Side-chain recognition between a minibinder and a NIPSNAP protein

The target was a NIPSNAP domain-containing protein from Lactobacillaceae.

Target sequence: MKQLRIYTLKDQAAAHEYLENHWTKHLVSLPKFGIHVEKVFGENNPSGNCRVFALVSSSQDNLHELNAKYMQSDAFKDDMQGFDMTKIVSVEDVDLFPGENISNLF

Starting minibinder: SDDEVRAAASVAVFMVRPKVEALRAEGKKPEVSLDVRKEGDDLFFTVSIEADGEVKTFRFVFESRGFFFPYEEQ

Predicted structure:
Amino acid sequence: MKQLRIYTLKDQAAAHEYLENHWTKHLVSLPKFGIHVEKVFGENNPSGNCRVFALVSSSQDNLHELNAKYMQSDAFKDDMQGFDMTKIVSVEDVDLFPGENISNLF
Amino acid sequence: SDDEVRAAASVAVFMVRPKVEALRAEGKKPEVSLDVRKEGDDLFFTVSIEADGEVKTFRFVFESRGFFFPYEEQ
Repeated sequence: MKQLRIYTLKDQAAAHEYLENHWTKHLVSLPKFGIHVEKVFGENNPSGNCRVFALVSSSQDNLHELNAKYMQSDAFKDDMQGFDMTKIVSVEDVDLFPGENISNLF
Repeated sequence: SDDEVRAAASVAVFMVRPKVEALRAEGKKPEVSLDVRKEGDDLFFTVSIEADGEVKTFRFVFESRGFFFPYEEQ
């Protein structure tokens, strides 16, 4: 099962801080919850909300529950140490279907 | 790698999808094409939406270090 997880940050500085300083910690923690991180991208937008996109997968059949368990965990709390959580405006996820035909995603 | 291209494509599609859905909500039949070009370690995506003889183009540059930005013009 694959998902695109989308973290909307208040501004560009927050997105860069989250990507550069905290996603390196998530890369260590997420596999312990059965979540594989394939790639993370940071949006570069100087004048608005900026997003961090993470393509994740798991051999388990419910990434939503795995992500929720992780985000409620002490591991997530420790990963986010020093980060002002009010900078995170929203978190959403988009399920990705098997069969990587780009045209089917529209 | 192919995994990086697929991940970047997923992001580009997500960024453009609201525009396609808006056109469909207007009763139009948008046709979407996606092109990717690699220059060095960077990926350049072009997403084109054609509807009613009008074409809109959205471009993205995905840098190897993990940042991306919209590339305007054309």

All structures and all shifts in binding described here came from computation, not from experiment.

1. The first variant combined A7Q and V11Y in the binder's helix with V32W in its first strand. Ala7 had rested against target Lys39, Phe41 and Leu55, Val11 against target Phe53, and Val32 against target Phe106. Predicted binding was much weaker than for the starting design, which served as the reference. No reliable bound structure emerged, so crowding by the larger side chains was only a possible explanation.

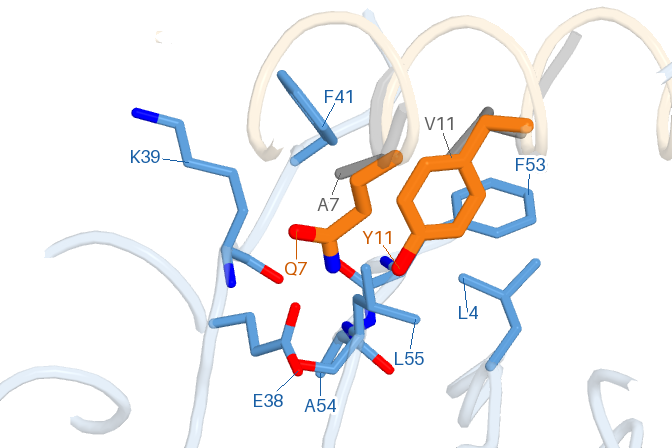
A7Q and V11Y are overlaid on the reference pose, with old side chains gray, new ones orange and target residues, including Lys39, Phe41 and Phe53, blue. Each close-up shows one of several predicted models, with close polar atoms joined by dashes; a bond that most other predictions lack is treated as absent in the text.

2. V11A and F14S shortened two helix side chains. Both had touched target Phe53, and Phe14 had also reached target Leu4, Ile6 and Val94. The variant was predicted to bind far more weakly and could not be placed with confidence. Together the changes probably left too little nonpolar surface to cover this hydrophobic part of the target's sheet.

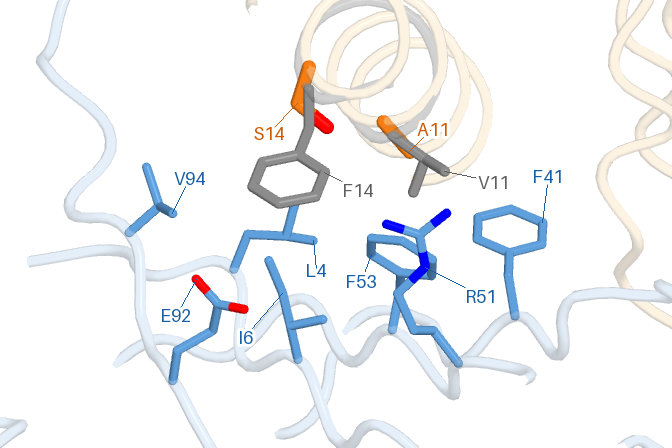
F14S and V11A are overlaid on the reference pose beside target Leu4, Ile6, Phe53 and Val94.

3. F14Y added a hydroxyl to the ring lying on that patch, and F68I altered the binder's fourth strand. Phe68 had contacted target Phe41, Gly42, Glu43 and Phe53, with backbone hydrogen bonds to Gly42 and Asn44. The pair was predicted to be damaging. Tyr14 hydrogen-bonded to target Glu92 but left Leu4, while Ile68 kept the backbone bonds but no longer packed against target Gly42 or Glu43. The neighboring binder Phe67 also lost contacts. Looser packing along the strand may have been responsible, although neither change was isolated.

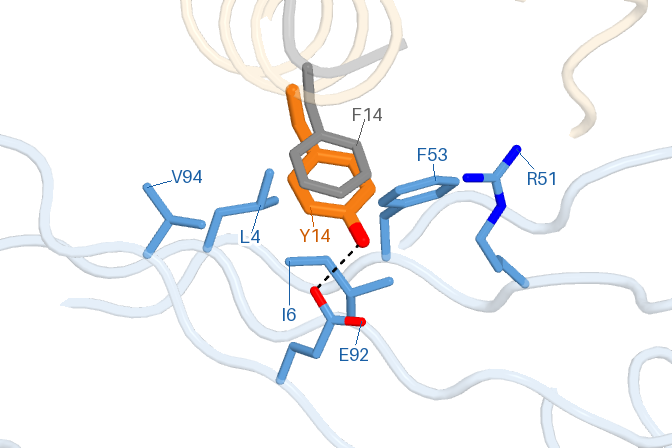
F14Y is shown with target Leu4, Ile6, Phe53, Glu92 and Val94.

4. G66M and F68K both lay in the fourth strand, where Gly66 had formed a backbone hydrogen bond with target Gly42 and Phe68 had met the rings of target Phe41 and Phe53. Predicted binding was far weaker, and the arrangement of the complex became uncertain. A charge among aromatic rings, or a side chain where glycine had fitted, could have upset the strand pairing.

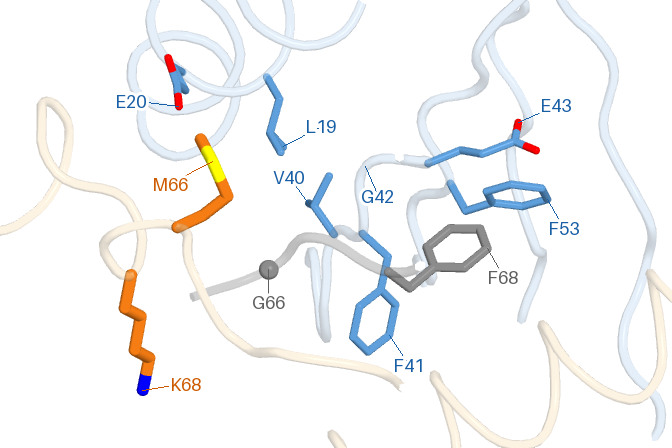
F68K and G66M are overlaid on the reference pose near target Phe41, Gly42 and Phe53.

5. Three helix changes came together: A8G, S10I and M15I. Ala8 had touched target Phe41, Ser10 had grazed target Leu4 and Leu96, and Met15 had lain against target Arg51. This variant was predicted to bind more weakly. Ile10 settled against target Leu4, Val94 and Leu96, but Gly8 and Ile15 made no lasting contact. Those losses, and glycine's tendency to loosen a helix, may have outweighed both the added packing and new salt bridges to target Lys2 and Lys39.

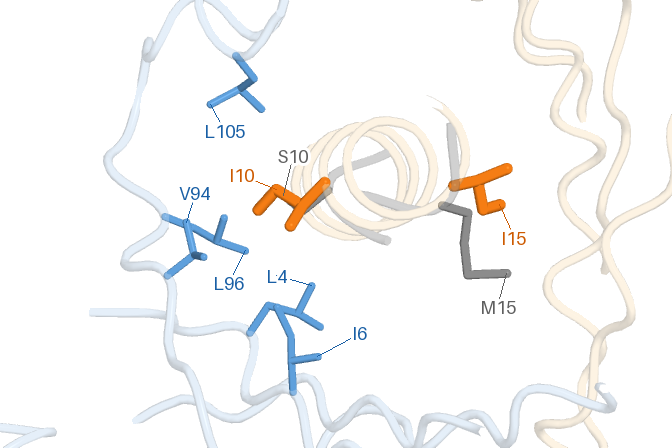
S10I and M15I are shown with target Leu4, Val94 and Leu96, the old binder overlaid on the new pose.

6. V13L in the helix was combined with S33R and F62V in the first and third strands. Val13 had contacted target Leu105 and Phe106, Phe62 had met target Phe41, and Ser33 had no regular partner. The combination was predicted to be damaging. The model gave no dependable placement, so contacts could not show which change mattered.

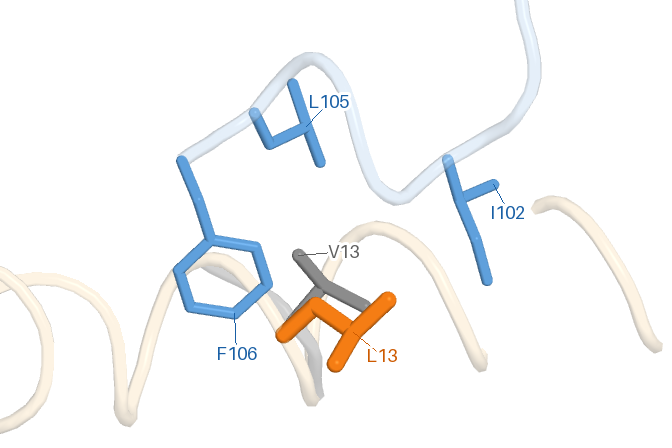
V13L is shown with target Ile102, Leu105 and Phe106.

7. V11W and G66F introduced aromatic rings where binder Val11 had touched target Phe53 and binder Gly66 had paired with target Gly42. Much weaker binding was predicted, with no trustworthy structure for the complex. One or both sites probably lacked room for a ring. The starting design remained the reference.

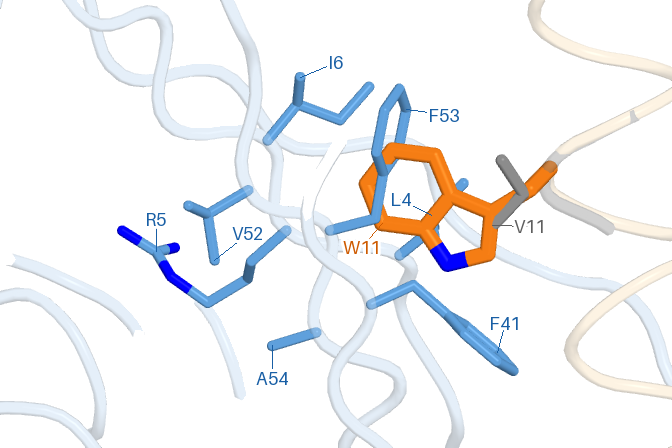
V11W is overlaid on the reference pose among target Leu4, Ile6, Phe41 and Phe53.

8. S10I and F14Y returned, now with F67W in the fourth strand. Ser10 had only brushed target Leu4 and Leu96, Phe14 had covered the patch around target Ile6, and Phe67 had contacted target His16, Leu19, Glu20 and Gly42. Predicted binding was stronger, and this variant became the reference. Ile10 packed against target Leu4, Leu55, Leu96 and Leu105, Tyr14 hydrogen-bonded to target Glu92, and Trp67 spanned target His16, Leu19, Gly42 and Glu43. Filling a nonpolar gap, adding a polar bond at its rim and broadening a ring could each have helped, but their contributions were not separated.

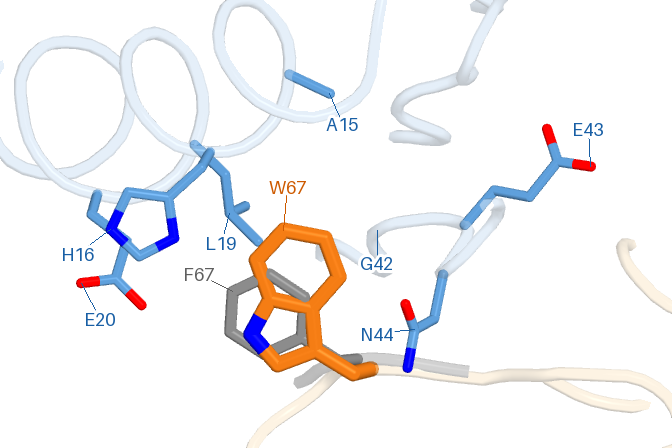
F67W is shown with target His16, Leu19, Glu20, Gly42 and Glu43.

9. F62V was made alone, replacing the third-strand ring that had leaned on target Phe41. It was predicted to be severely damaging. Val62 still touched that residue, so a lost partner did not explain the result. The larger ring may have covered target Phe41 more fully or supported the binder's own fold.

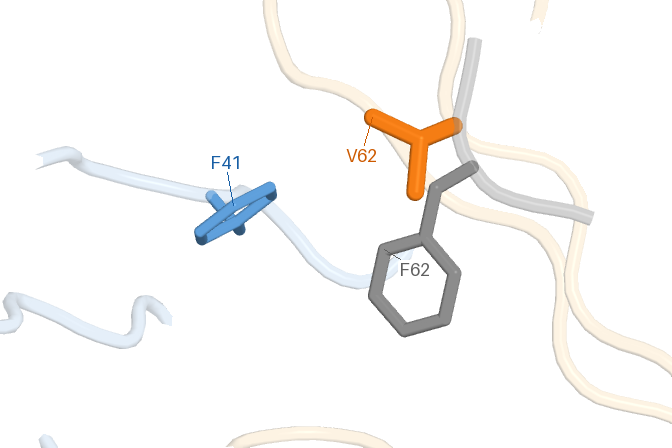
F62V is shown beside target Phe41.

10. W67A cut back the binder side chain that had bridged His16 and Leu19 on a target helix and Gly42 and Glu43 on a target strand. The variant was predicted to bind much more weakly, and its position on the target was unresolved. As a single change, it suggested that the broad aromatic surface anchored the fourth strand in a way that a methyl group could not.

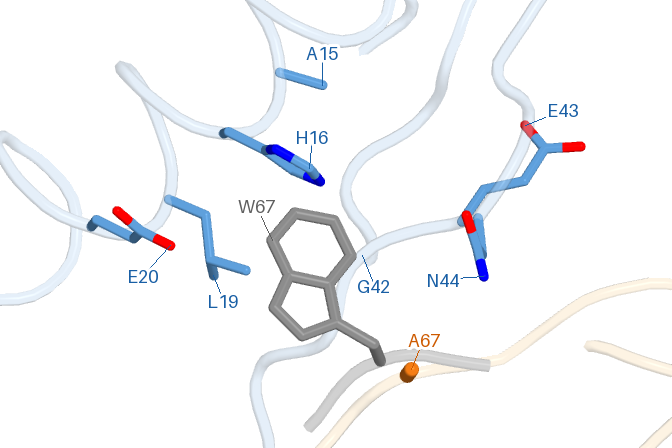
W67A is shown with target His16, Leu19, Gly42 and Glu43.

11. Y14L and R17D changed successive turns of the helix. Tyr14 had engaged target Leu4, Ile6, Phe53 and Glu92, while Arg17 had hydrogen-bonded to the backbone of target Leu105 and rested on Phe106. Predicted binding was far weaker, and no convincing complex was obtained. Leucine lacked both ring and hydroxyl, and a short, negative aspartate would suit backbone carbonyls poorly, so either change could have contributed.

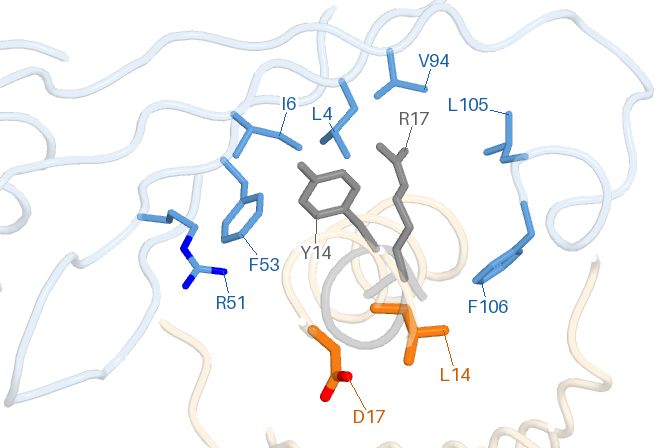
Y14L and R17D are shown with target Leu4, Ile6, Phe53, Leu105 and Phe106.

12. V13L was tried by itself, lengthening a helix residue that had contacted target Ile102, Leu105 and Phe106. The change was predicted to be advantageous and was carried into the reference. Yet Leu13 only skimmed target Ile102, and binder Arg17 lost its hydrogen bond to target Leu105, although binder Tyr14 gained packing against target Glu92. The contacts did not readily account for the gain; leucine's greater preference for helices was one possible cause.

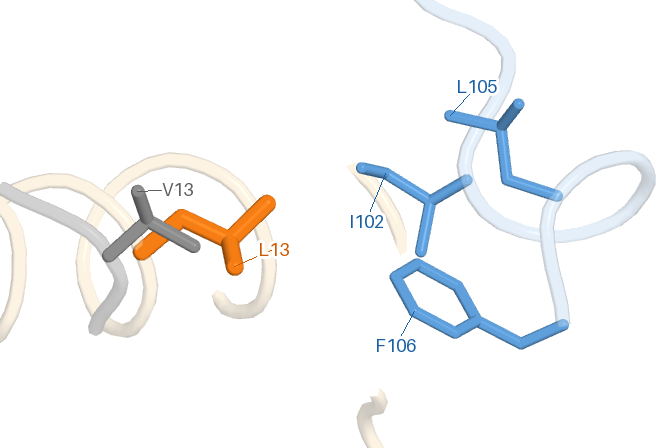
V13L is shown beside target Ile102, Leu105 and Phe106.

13. D2E, at the start of the helix, accompanied F68I. Asp2 had no persistent partner, whereas Phe68 had lain across target Phe41, Gly42, Glu43 and Phe53. Weaker binding was predicted. Glu2 remained free of the target, and Ile68 preserved the backbone pairing but lost target Glu43. Binder Ala7 and Met15 also parted from target Lys39 and Arg51, respectively. Branched isoleucine probably filled the site less well than a flat ring.

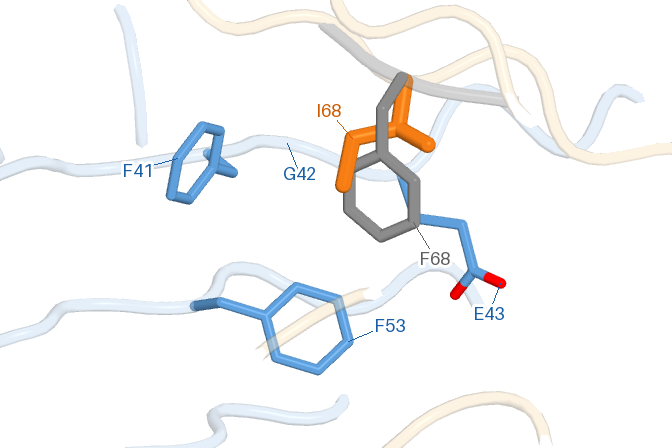
F68I is shown with target Phe41, Gly42, Glu43 and Phe53.

14. R6A was next paired with F68I. In the reference, Arg6 in the helix made no sustained target contact, and Phe68 occupied its site beside target Phe41 and Phe53. The variant was predicted to bind more weakly. Ala6 found no partner, and the same contacts with target Glu43, Lys39 and Arg51 disappeared. The repeated pattern pointed to the shared F68I as the likely cause.

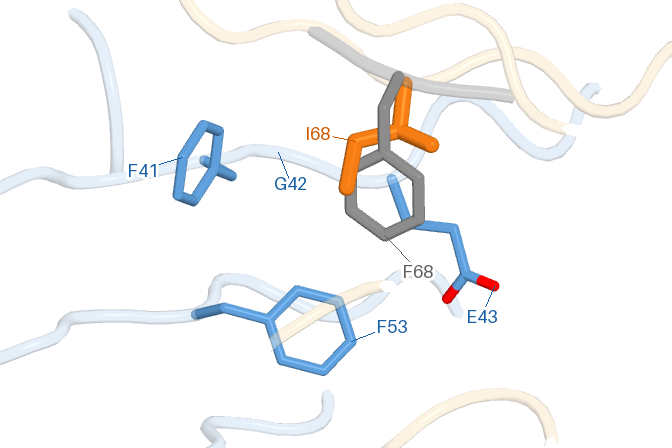
F68I is shown among target Phe41, Gly42, Glu43 and Phe53.

15. V11A in the helix was combined with F69Y in the fourth strand. Val11 had sat against target Phe41 and Phe53, and Phe69 against target Asn44. Predicted binding was much weaker. Both new residues kept those partners, leaving the size of the effect unexplained, though contacts shifted at binder Ala7, Ala8 and Ile10. Alanine may have let the helix settle differently, but an effect of Tyr69 could not be excluded.

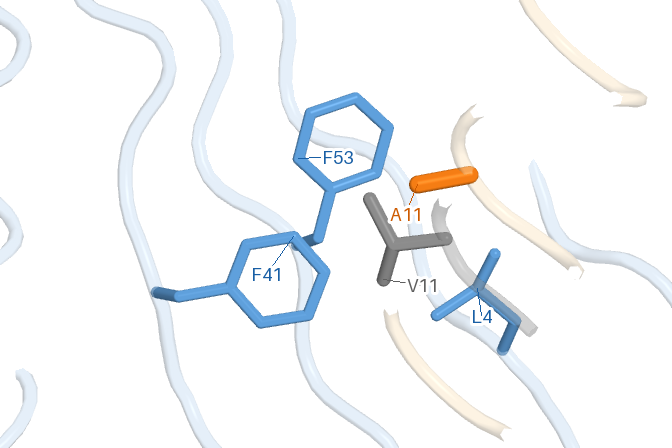
V11A is shown with target Leu4, Phe41 and Phe53.

16. R6A and E21R replaced two charged helix residues, neither of which had touched the target consistently. This variant was predicted to bind more tightly and became the reference. Ala6 stayed out of contact, while Arg21 hydrogen-bonded to the backbone of target Phe106 and binder Arg17 regained its bond to target Leu105. Exchanging an acid for a long, positive hydrogen-bond donor plausibly suited the target's C-terminus, although E21R was not tested alone.

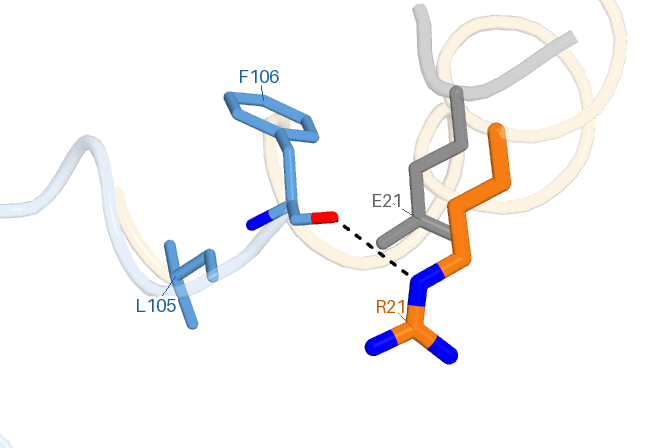
E21R is shown with target Leu105 and Phe106.

17. A6R, F68I and F69K were introduced together. Ala6 had no target partner, Phe68 had covered target Phe41 through Glu43 as well as Phe53, and Phe69 had touched target Asn44. The set was predicted to be damaging. Arg6 made no lasting contact and Lys69 still reached target Asn44, but Ile68 again lost target Glu43, and binder Arg21 lost its bond to target Phe106. This agreed with a preference for phenylalanine at binder position 68 without isolating it.

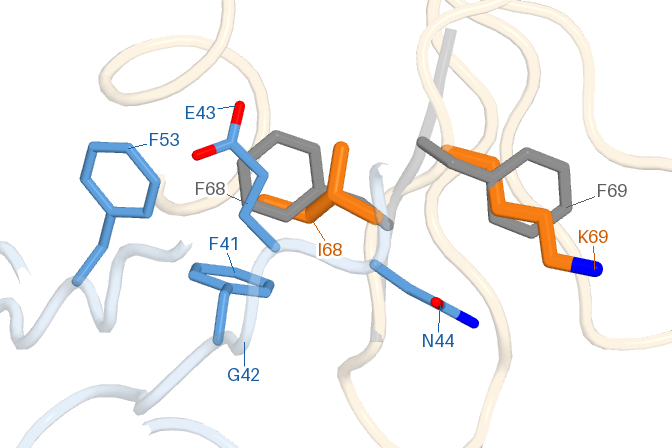
F68I and F69K are shown with target Phe41, Gly42, Glu43, Asn44 and Phe53.

The best design overall was variant 16, which carried R6A, S10I, V13L, F14Y, E21R and F67W. Its predicted binding was much stronger than that of the starting design, and its interface was modelled with confidence.

Final sequence: SDDEVAAAAIVALYMVRPKVRALRAEGKKPEVSLDVRKEGDDLFFTVSIEADGEVKTFRFVFESRGWFFPYEEQ

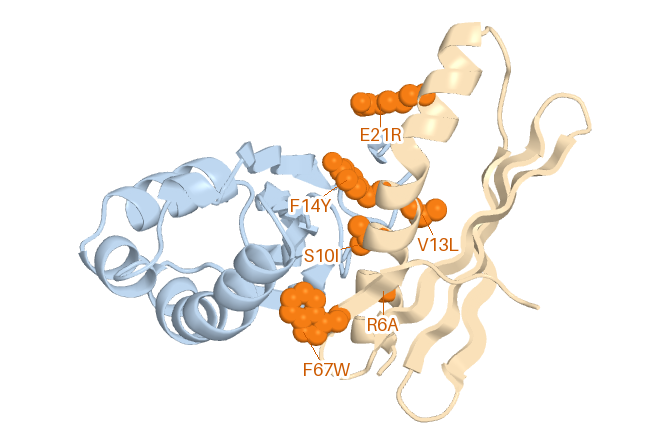
The whole final complex is shown with the target pale blue, the binder pale orange and side chains that differ from the start as orange spheres.

The predictions favored a helix that laid closely fitted nonpolar side chains on the target's sheet. Binder Ile10 met target Leu4, Leu55 and Leu96, Val11 met target Phe41 and Phe53, and Tyr14 combined hydrophobic packing with a hydrogen bond to target Glu92. Near the target's C-terminus, they favored leucine at binder position 13, which in the final model contacted target Ile102, Leu105 and Phe106. There, binder arginines 17, 21 and 24 hydrogen-bonded to the target backbone.

They also favored a strand paired with target Gly42 and Asn44, carrying binder Gly66, a large aromatic residue at 67 and Phe68, with binder Phe62 against target Phe41. The clearest changes to avoid were F62V and W67A, each predicted to be severely damaging alone. Every variant that replaced binder Val11, Gly66 or Phe68, or removed the ring at 14, was also predicted to bind more weakly, though always alongside other changes. Keeping a contact was not enough: the predictions favored side chains of the size and shape to fill each site.